User: The target is bacteriohemerythrin from a candidate division WOR-3 bacterium: MKIEFTDELLTYVPEMDNQHKKLVELVNKVSDLLKLGDTKTAMDILSKELKAYVDTHFDAEEKFMESIGFPKLESHRKIHEAFKKQVYEYVNSLKEGDIEAFREALSLTWSWLFNHIATVDKDYGIFAKEKGLI

The starting design is a 90-residue minibinder: SKLRRRKIRLLKLLRLGVRVADFFKELLKDLGQESEAIKRNYKEFKKTEKKIVKKLKKALEEDDDDDDDEEEEELDKDLEEIIKKLKKIV

A model of the two together, with the target as the first chain:
Amino acid sequence: MKIEFTDELLTYVPEMDNQHKKLVELVNKVSDLLKLGDTKTAMDILSKELKAYVDTHFDAEEKFMESIGFPKLESHRKIHEAFKKQVYEYVNSLKEGDIEAFREALSLTWSWLFNHIATVDKDYGIFAKEKGLI
Amino acid sequence: SKLRRRKIRLLKLLRLGVRVADFFKELLKDLGQESEAIKRNYKEFKKTEKKIVKKLKKALEEDDDDDDDEEEEELDKDLEEIIKKLKKIV
């Protein structure tokens, strides 16, 4: 089963939507590897790409929100910092064969897609449209 | 209206929630981690989702010009309930 990047995930900010698409691609890639029985590669890819995501995307997103004067920028920064810390704890503590830690990282990634991107991130796209900036 | 847009947004979130629940249930099965509790929680999530979807679709079909605080509070409770039940799967 694969998740498609559909309307529910759109912010209507193209650079942000492209970066969010990469996270959806990551989840689907991990799922495909697990179906092939390649849990080791799935864990390695999740760790590396999730870390790369929080290292690059949050800065780009916060800069966009700052550029449009988004009033909830500071609350977004706090949410981003908390998530980034969770990702680093996972990446730094992961041991080979630790299925429970891997499941927790998948849960964290899916909670981020559903609870943050689909709900919270959409707000800055709506704000930008209302201001005529996009 | 603002309330109408919130109902449409909640329908879209519920649709995404179903896809997440389906995906994670299959993922847990592939990992050998699908417990009887997970199966039960999935059933309860799907039942609740169907109930909320039916209610929202009916409300959107009615030409109701009256936006009130009780209806807005019900949307908030519905969202909270679905998030809570999804967390029991994910």
């Amino acid at each position: 089963m694969k998740i498609e990047f559909t309307d529910e995930l759109l912010t209507y900010v193209p650079e942000m939507d492209n970066q969010h698409k990469k996270l959806v691609e990551l989840v689907n890639k991990v799922s495909d590897l697990l179906k092939l029985g390649d849990t080791k590669t799935a864990m390695d890819i999740l760790s590396k790409e999730l870390k790369a995501y929080v290292d690059t995307h949050f800065d780009a997103e916060e800069k966009f929100m700052e550029s449009i004067g988004f009033p909830k920028l500071e609350s977004h920064r706090k949410i981003h910092e908390a998530f980034k810390k969770q990702v680093y704890e996972y990446v730094n503590s992961l041991k080979e064969g630790d299925i429970e830690a891997f499941r927790e990282a998948l849960s964290l990634t899916w909670s981020w897609l559903f609870n943050h991107i689909a709900t919270v991130d959409k707000d800055y796209g709506i704000f930008a449209k209302e201001k005529g900036l996009i | 209206s603002k309330l109408r847009r919130r109902k449409i947004r909640l329908l879209k979130l519920l649709r995404l929630g179903v896809r997440v629940a389906d995906f994670f249930k299959e993922l847990l099965k592939d990992l050998g981690q699908e417990s009887e509790a997970i199966k039960r929680n999935y059933k309860e999530f799907k039942k609740t989702e169907k109930k909320i979807v039916k209610k929202l679709k009916k409300a959107l079909e009615e030409d109701d010009d009256d936006d009130d605080d009780e209806e807005e509070e019900e949307l908030d409770k519905d969202l909270e309930e679905i998030i809570k039940k999804l967390k029991k799967i994910v």

Where do they meet?

Expert: The binder's first helix lies across a largely helical face of the target, covering its hydrophobic Leu34, Leu106, Trp110 and Phe114, with charged residues such as Glu8, Lys35 and Arg103 around them. The binder's C-terminal end also touches this face. All structures and outcomes here come from a computational model, not from measurement.

User: What happens with lysine in place of Glu81?

Expert: The mutation is predicted to be harmless, but no help. This position in the binder's third helix makes no lasting target contact with either charge. The parent, meaning the best design so far, stays the same.

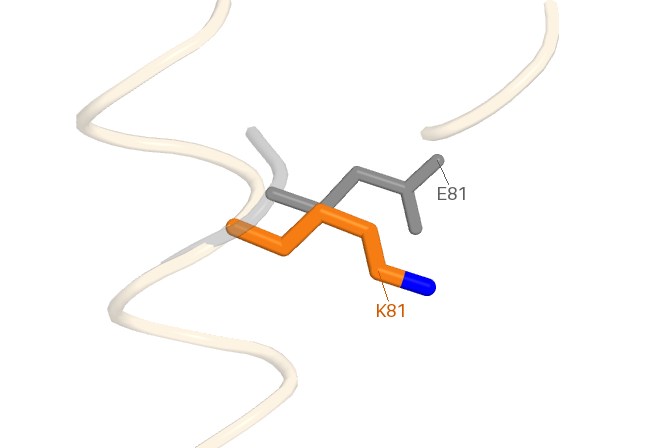
Lysine in place of Glu81, with the old side chain gray and the new orange; target residues, blue in other close-ups, are too distant to appear. Only one of the repeated predictions is pictured each time, with dashes for its possible hydrogen bonds; the text counts only contacts that most of the models share.

User: How about tyrosine in place of Leu16, threonine in place of Gly17 and isoleucine in place of Leu27?

Expert: This mutant comes out level in the prediction and is set aside. In the first helix, Tyr16 trades the target's Glu8 and Phe114 for Ile3, Leu9 and a hydrogen bond to the Glu4 backbone. Thr17 settles against target Phe114, while Ile27 only grazes the Leu34 and Leu106 that leucine covered. Gains and losses may cancel.

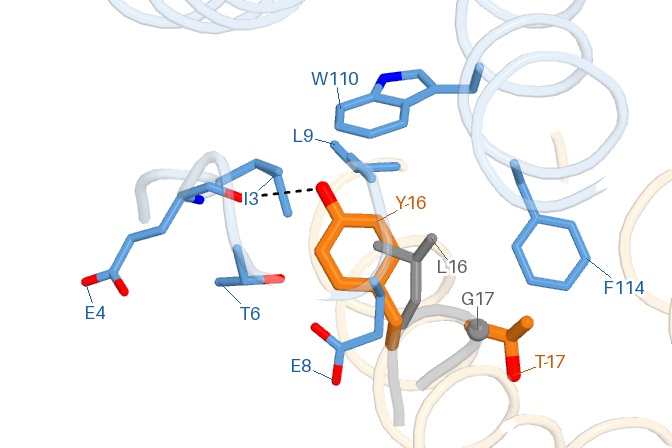
Tyrosine in place of Leu16 and threonine in place of Gly17, near target Ile3, Glu4, Leu9 and Phe114.

User: And isoleucine in place of Leu16?

Expert: By the model, it is less likely to bind. Leucine rests on the target's Glu8 and Phe114, but the mutant cannot be placed reliably, so there are no new contacts to explain the loss. Leu16 stays.

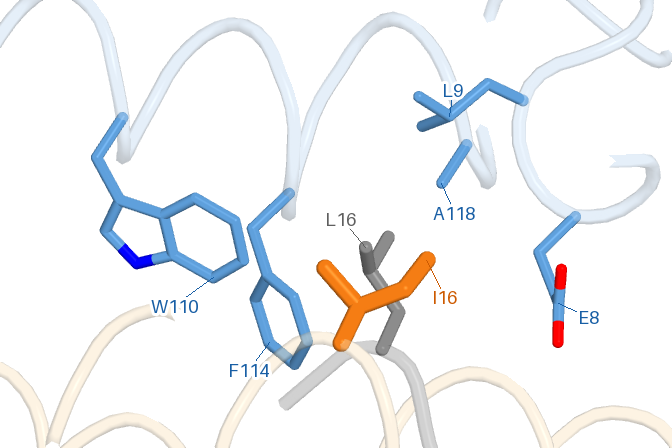
Isoleucine in place of Leu16, with target Glu8, Leu9 and Phe114.

User: What does isoleucine in place of Asp30 do?

Expert: It comes out far ahead in the prediction and becomes the parent. Aspartate, late in the first helix, hardly reaches the target's Lys35, whereas isoleucine lies against both Leu34 and Lys35. A nonpolar side chain probably suits that leucine and the lysine's hydrocarbon stem. Nearby, binder Leu27 shifts from target Leu106 to Ser31 and Trp110.

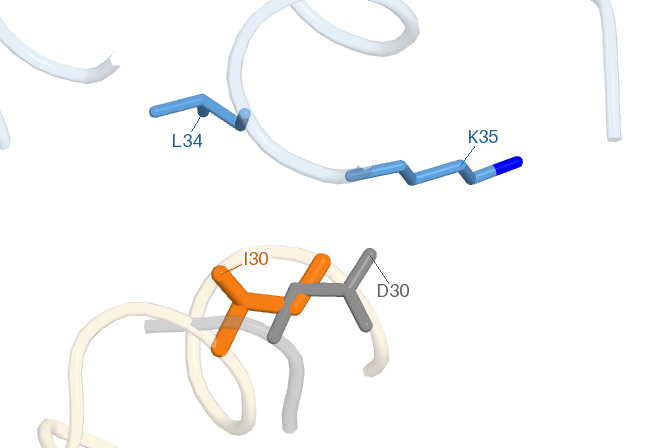
Isoleucine in place of Asp30, beside target Leu34 and Lys35.

User: What about phenylalanine in place of Leu16, tyrosine in place of Phe24 and methionine in place of Leu27?

Expert: Together they are predicted to be harmful, and are dropped. Phe16 adds the target's Ile3 and Ala118 to leucine's contacts. Tyr24 gains a hydrogen bond to target Ser107 but leaves Leu106, and Met27 loses target Leu34. Lost hydrophobic packing may be the cost, though no single mutation can be blamed.

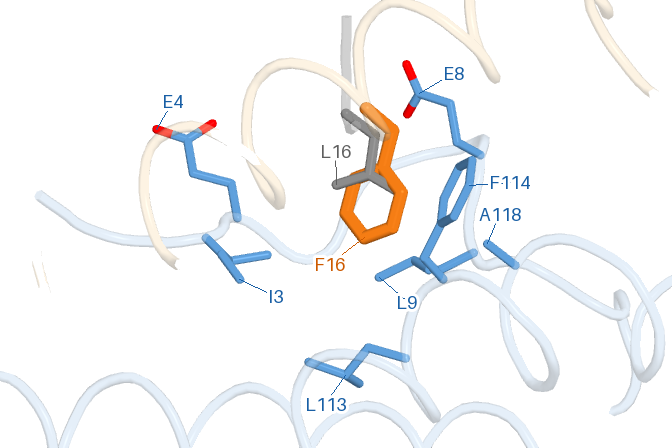
Phenylalanine in place of Leu16, among target Ile3, Glu8, Leu9, Phe114 and Ala118.

User: And isoleucine in place of Val20?

Expert: The prediction hardly moves, so valine stays. The larger side chain keeps this first-helix position on the target's Trp110 and also reaches Phe114, without evident benefit.

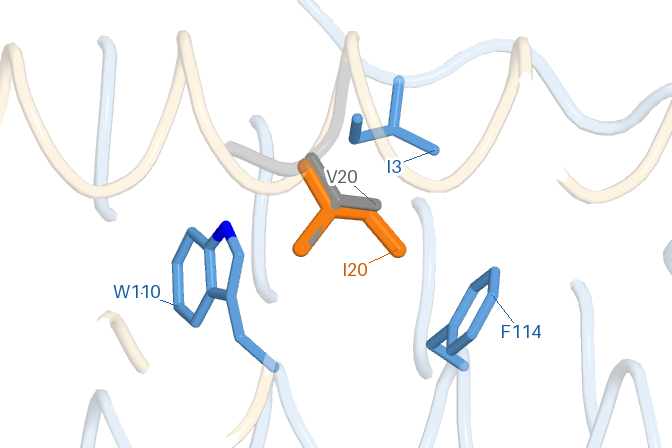
Isoleucine in place of Val20, near target Ile3, Trp110 and Phe114.

User: What of methionine in place of Val90?

Expert: This mutant falls behind the parent in the prediction and is discarded. The binder's terminal residue still touches the target's Ser107, Trp110 and Ser111, but its backbone hydrogen bond moves from Ser107 to Arg103. Binder Leu16 loses target Leu9, and binder Leu27 trades Trp110 for Leu106. The longer side chain may shift how the binder sits, outweighing a new salt bridge from its Arg15 to target Glu8.

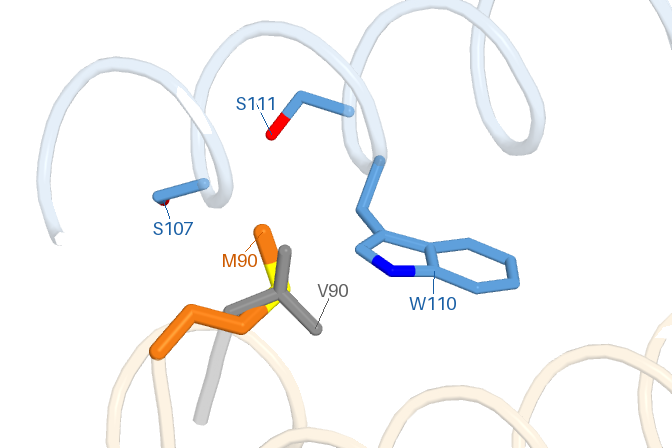
Methionine in place of Val90, with target Ser107, Trp110 and Ser111.

User: How do glutamate in place of Arg6, tyrosine in place of Phe24 and aspartate in place of Ile30 fare?

Expert: The model makes this mutant less likely to bind, so the parent stands. Binder position 6 has no stable contact either way. Tyr24 exchanges packing against the target's Leu106, Ser107 and Trp110 for a hydrogen bond to the Ser107 backbone, and Asp30 leaves target Leu34 and Lys35. Undoing the helpful isoleucine plausibly contributes, but is not tested alone here.

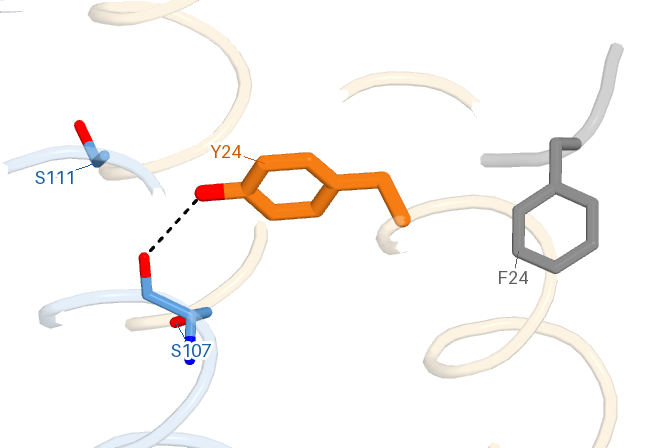
Tyrosine in place of Phe24, near target Ser107 and Ser111, with the old binder laid onto the new pose.

User: What about alanine in place of Arg6, leucine in place of Gln33 and phenylalanine in place of Leu86?

Expert: The combination is predicted to be helpful, and all three enter the parent. Position 6 still has no steady partner, and Leu33, in a loop, leans on the target's Arg103 as glutamine did. Phe86, in the third helix, keeps target Phe114 and adds Asn115. Its broader ring may cover that patch better, but the credit cannot be divided.

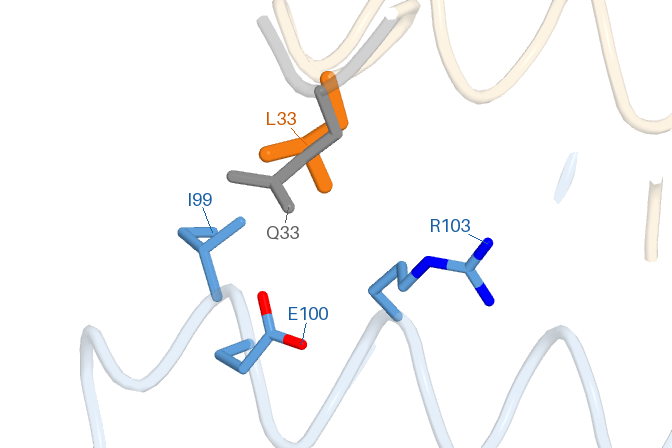
Leucine in place of Gln33, near target Ile99, Glu100 and Arg103.

User: And glutamine in place of Phe23?

Expert: This mutant is more likely to bind, by the model, and takes over as parent. Phenylalanine packs from the first helix against the target's first three residues, Val27, Ser31 and Trp110. Glutamine still touches Ile3, Ser31 and Trp110, and hydrogen-bonds to Asn28, Trp110 and the Met1 backbone. Its amide seems to satisfy polar groups that a phenyl ring can only cover.

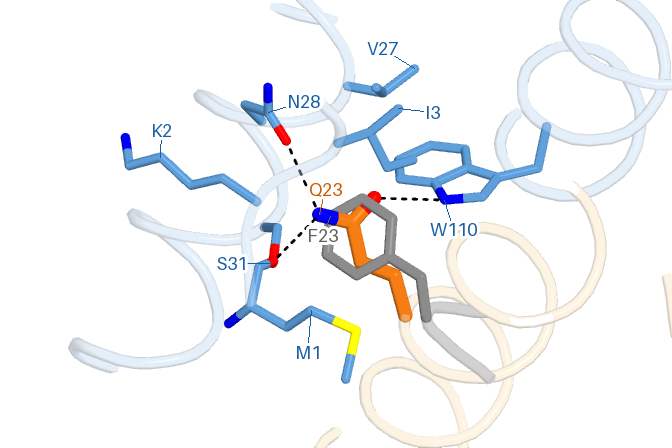
Glutamine in place of Phe23, among target Met1, Ile3, Asn28, Ser31 and Trp110.

User: On this parent, what does isoleucine in place of Val20 do?

Expert: Again it is predicted to be harmless, and is not kept. It adds the target's Leu113 and Phe114 to valine's Ile3 and Trp110. Losses elsewhere, including binder Lys12's salt bridge to target Asp7, may offset that.

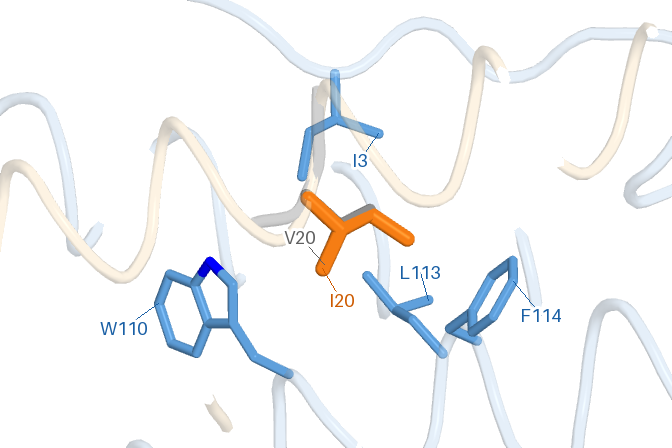
Isoleucine in place of Val20, with target Ile3, Trp110, Leu113 and Phe114.

User: How about leucine in place of Val18, tyrosine in place of Phe24 and glutamine in place of Leu27?

Expert: They come out about even with the parent in the prediction, so none is adopted. Position 18 has no lasting target contact before or after. Tyr24 hydrogen-bonds to the target's Arg103, and Gln27 to its Ser31 and Trp110, both retaining much of the old packing. However, binder Gln23 swaps its bond to target Asn28 for one to Ser31, so the polar gains may be partly a reshuffle.

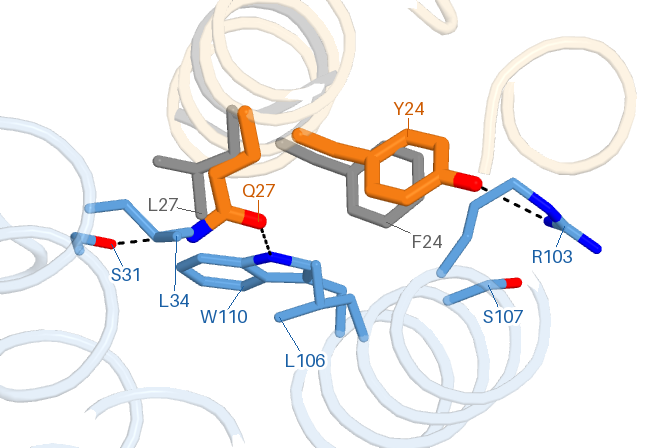
Tyrosine in place of Phe24 and glutamine in place of Leu27, near target Ser31, Arg103 and Trp110.

User: And tyrosine in place of Phe24 alone?

Expert: By the model, binding is about as likely as before, and phenylalanine stays. Tyrosine loses the target's Arg103 but keeps Leu106, Ser107 and Trp110, suggesting that the ring matters more than the hydroxyl.

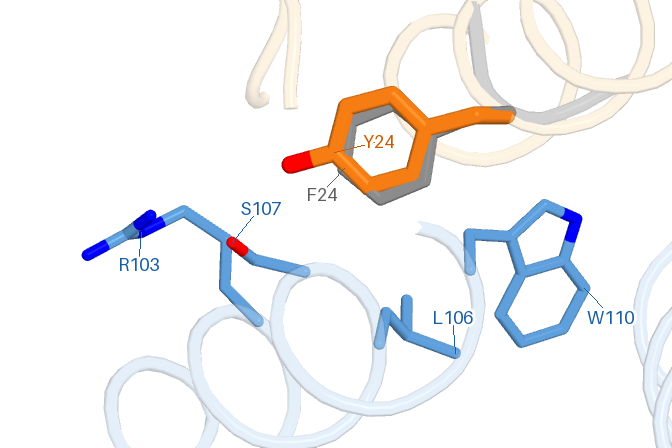
Tyrosine in place of Phe24, beside target Arg103, Leu106, Ser107 and Trp110.

User: What happens with asparagine in place of Lys87?

Expert: It is predicted to be neutral, leaving the parent unchanged. Lysine rests on the target's Asn115 from the third helix, and asparagine hydrogen-bonds to it instead. Meanwhile binder Ile83 loses target Thr119, perhaps cancelling any gain.

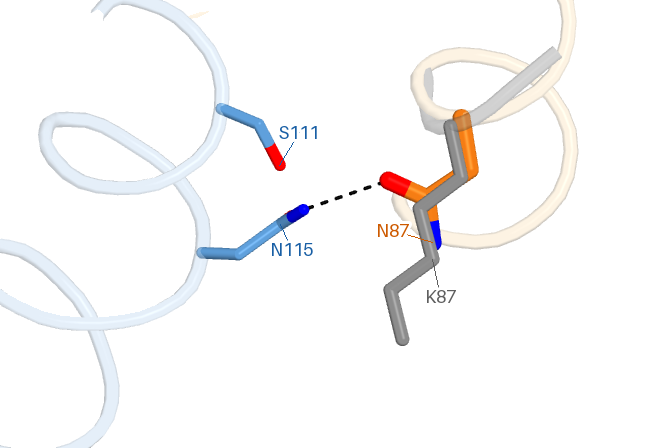
Asparagine in place of Lys87, near target Ser111 and Asn115.

User: What about valine in place of Leu27?

Expert: The two roughly tie in the prediction, and leucine is retained. Valine keeps the target's Ser31 and Leu34 and touches Leu106 instead of Trp110, apparently a fair exchange of hydrophobic partners.

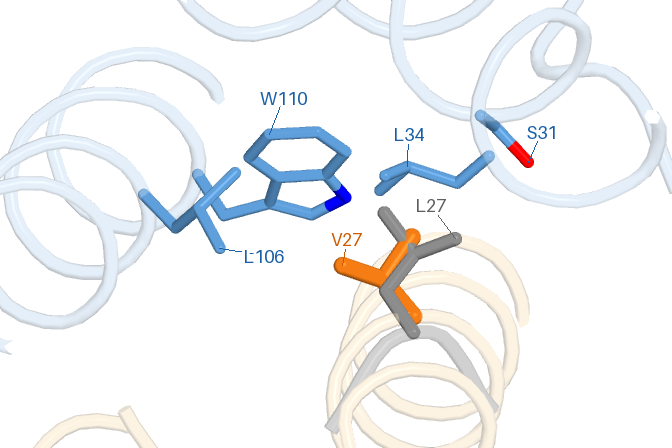
Valine in place of Leu27, with target Ser31, Leu34, Leu106 and Trp110.

User: And tyrosine in place of Glu26?

Expert: This mutation is predicted to be harmless but is not carried forward. The first helix gives up a salt bridge with the target's Lys35 for ring packing against Lys35 and Met1, which seems to serve about equally well.

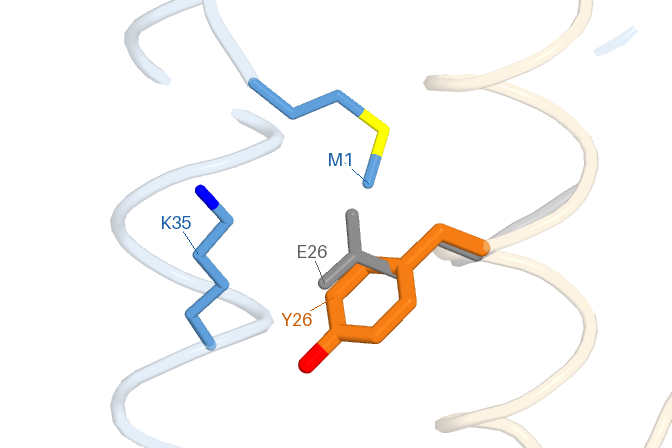
Tyrosine in place of Glu26, beside target Met1 and Lys35.

User: Which design is best overall, and what does this target want?

Expert: The best, far ahead of the start in the prediction, carries Ala6, Gln23, Ile30, Leu33 and Phe86: SKLRRAKIRLLKLLRLGVRVADQFKELLKILGLESEAIKRNYKEFKKTEKKIVKKLKKALEEDDDDDDDEEEEELDKDLEEIIKKFKKIV

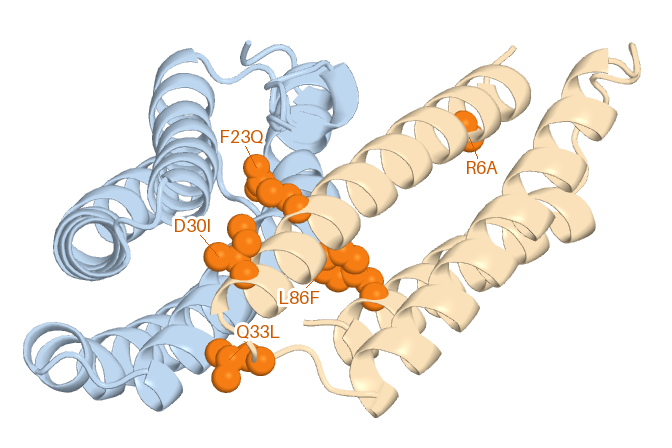
The final complex, with the target pale blue, the binder pale orange and side chains that differ from the start as orange spheres.

The predictions favor a mostly hydrophobic face on the binder's first helix: Leu13 and Leu16 against target Phe114, Val20 and Leu27 against target Trp110, and an aromatic ring at 24 over target Leu106 and Trp110. The clearest preferences are nonpolar isoleucine at 30, against target Leu34 and Lys35, and glutamine at 23, where the target offers hydrogen bonds. Binder Leu33 and Phe86 meet target Arg103 and Phe114 respectively, though their benefit appears only jointly with Ala6.

Binder positions 20, 26, 27 and 87 tolerate some variation. The predictions disfavor aspartate at 30, isoleucine at 16 and methionine at 90, and give little reward for new contacts that come at the expense of existing ones.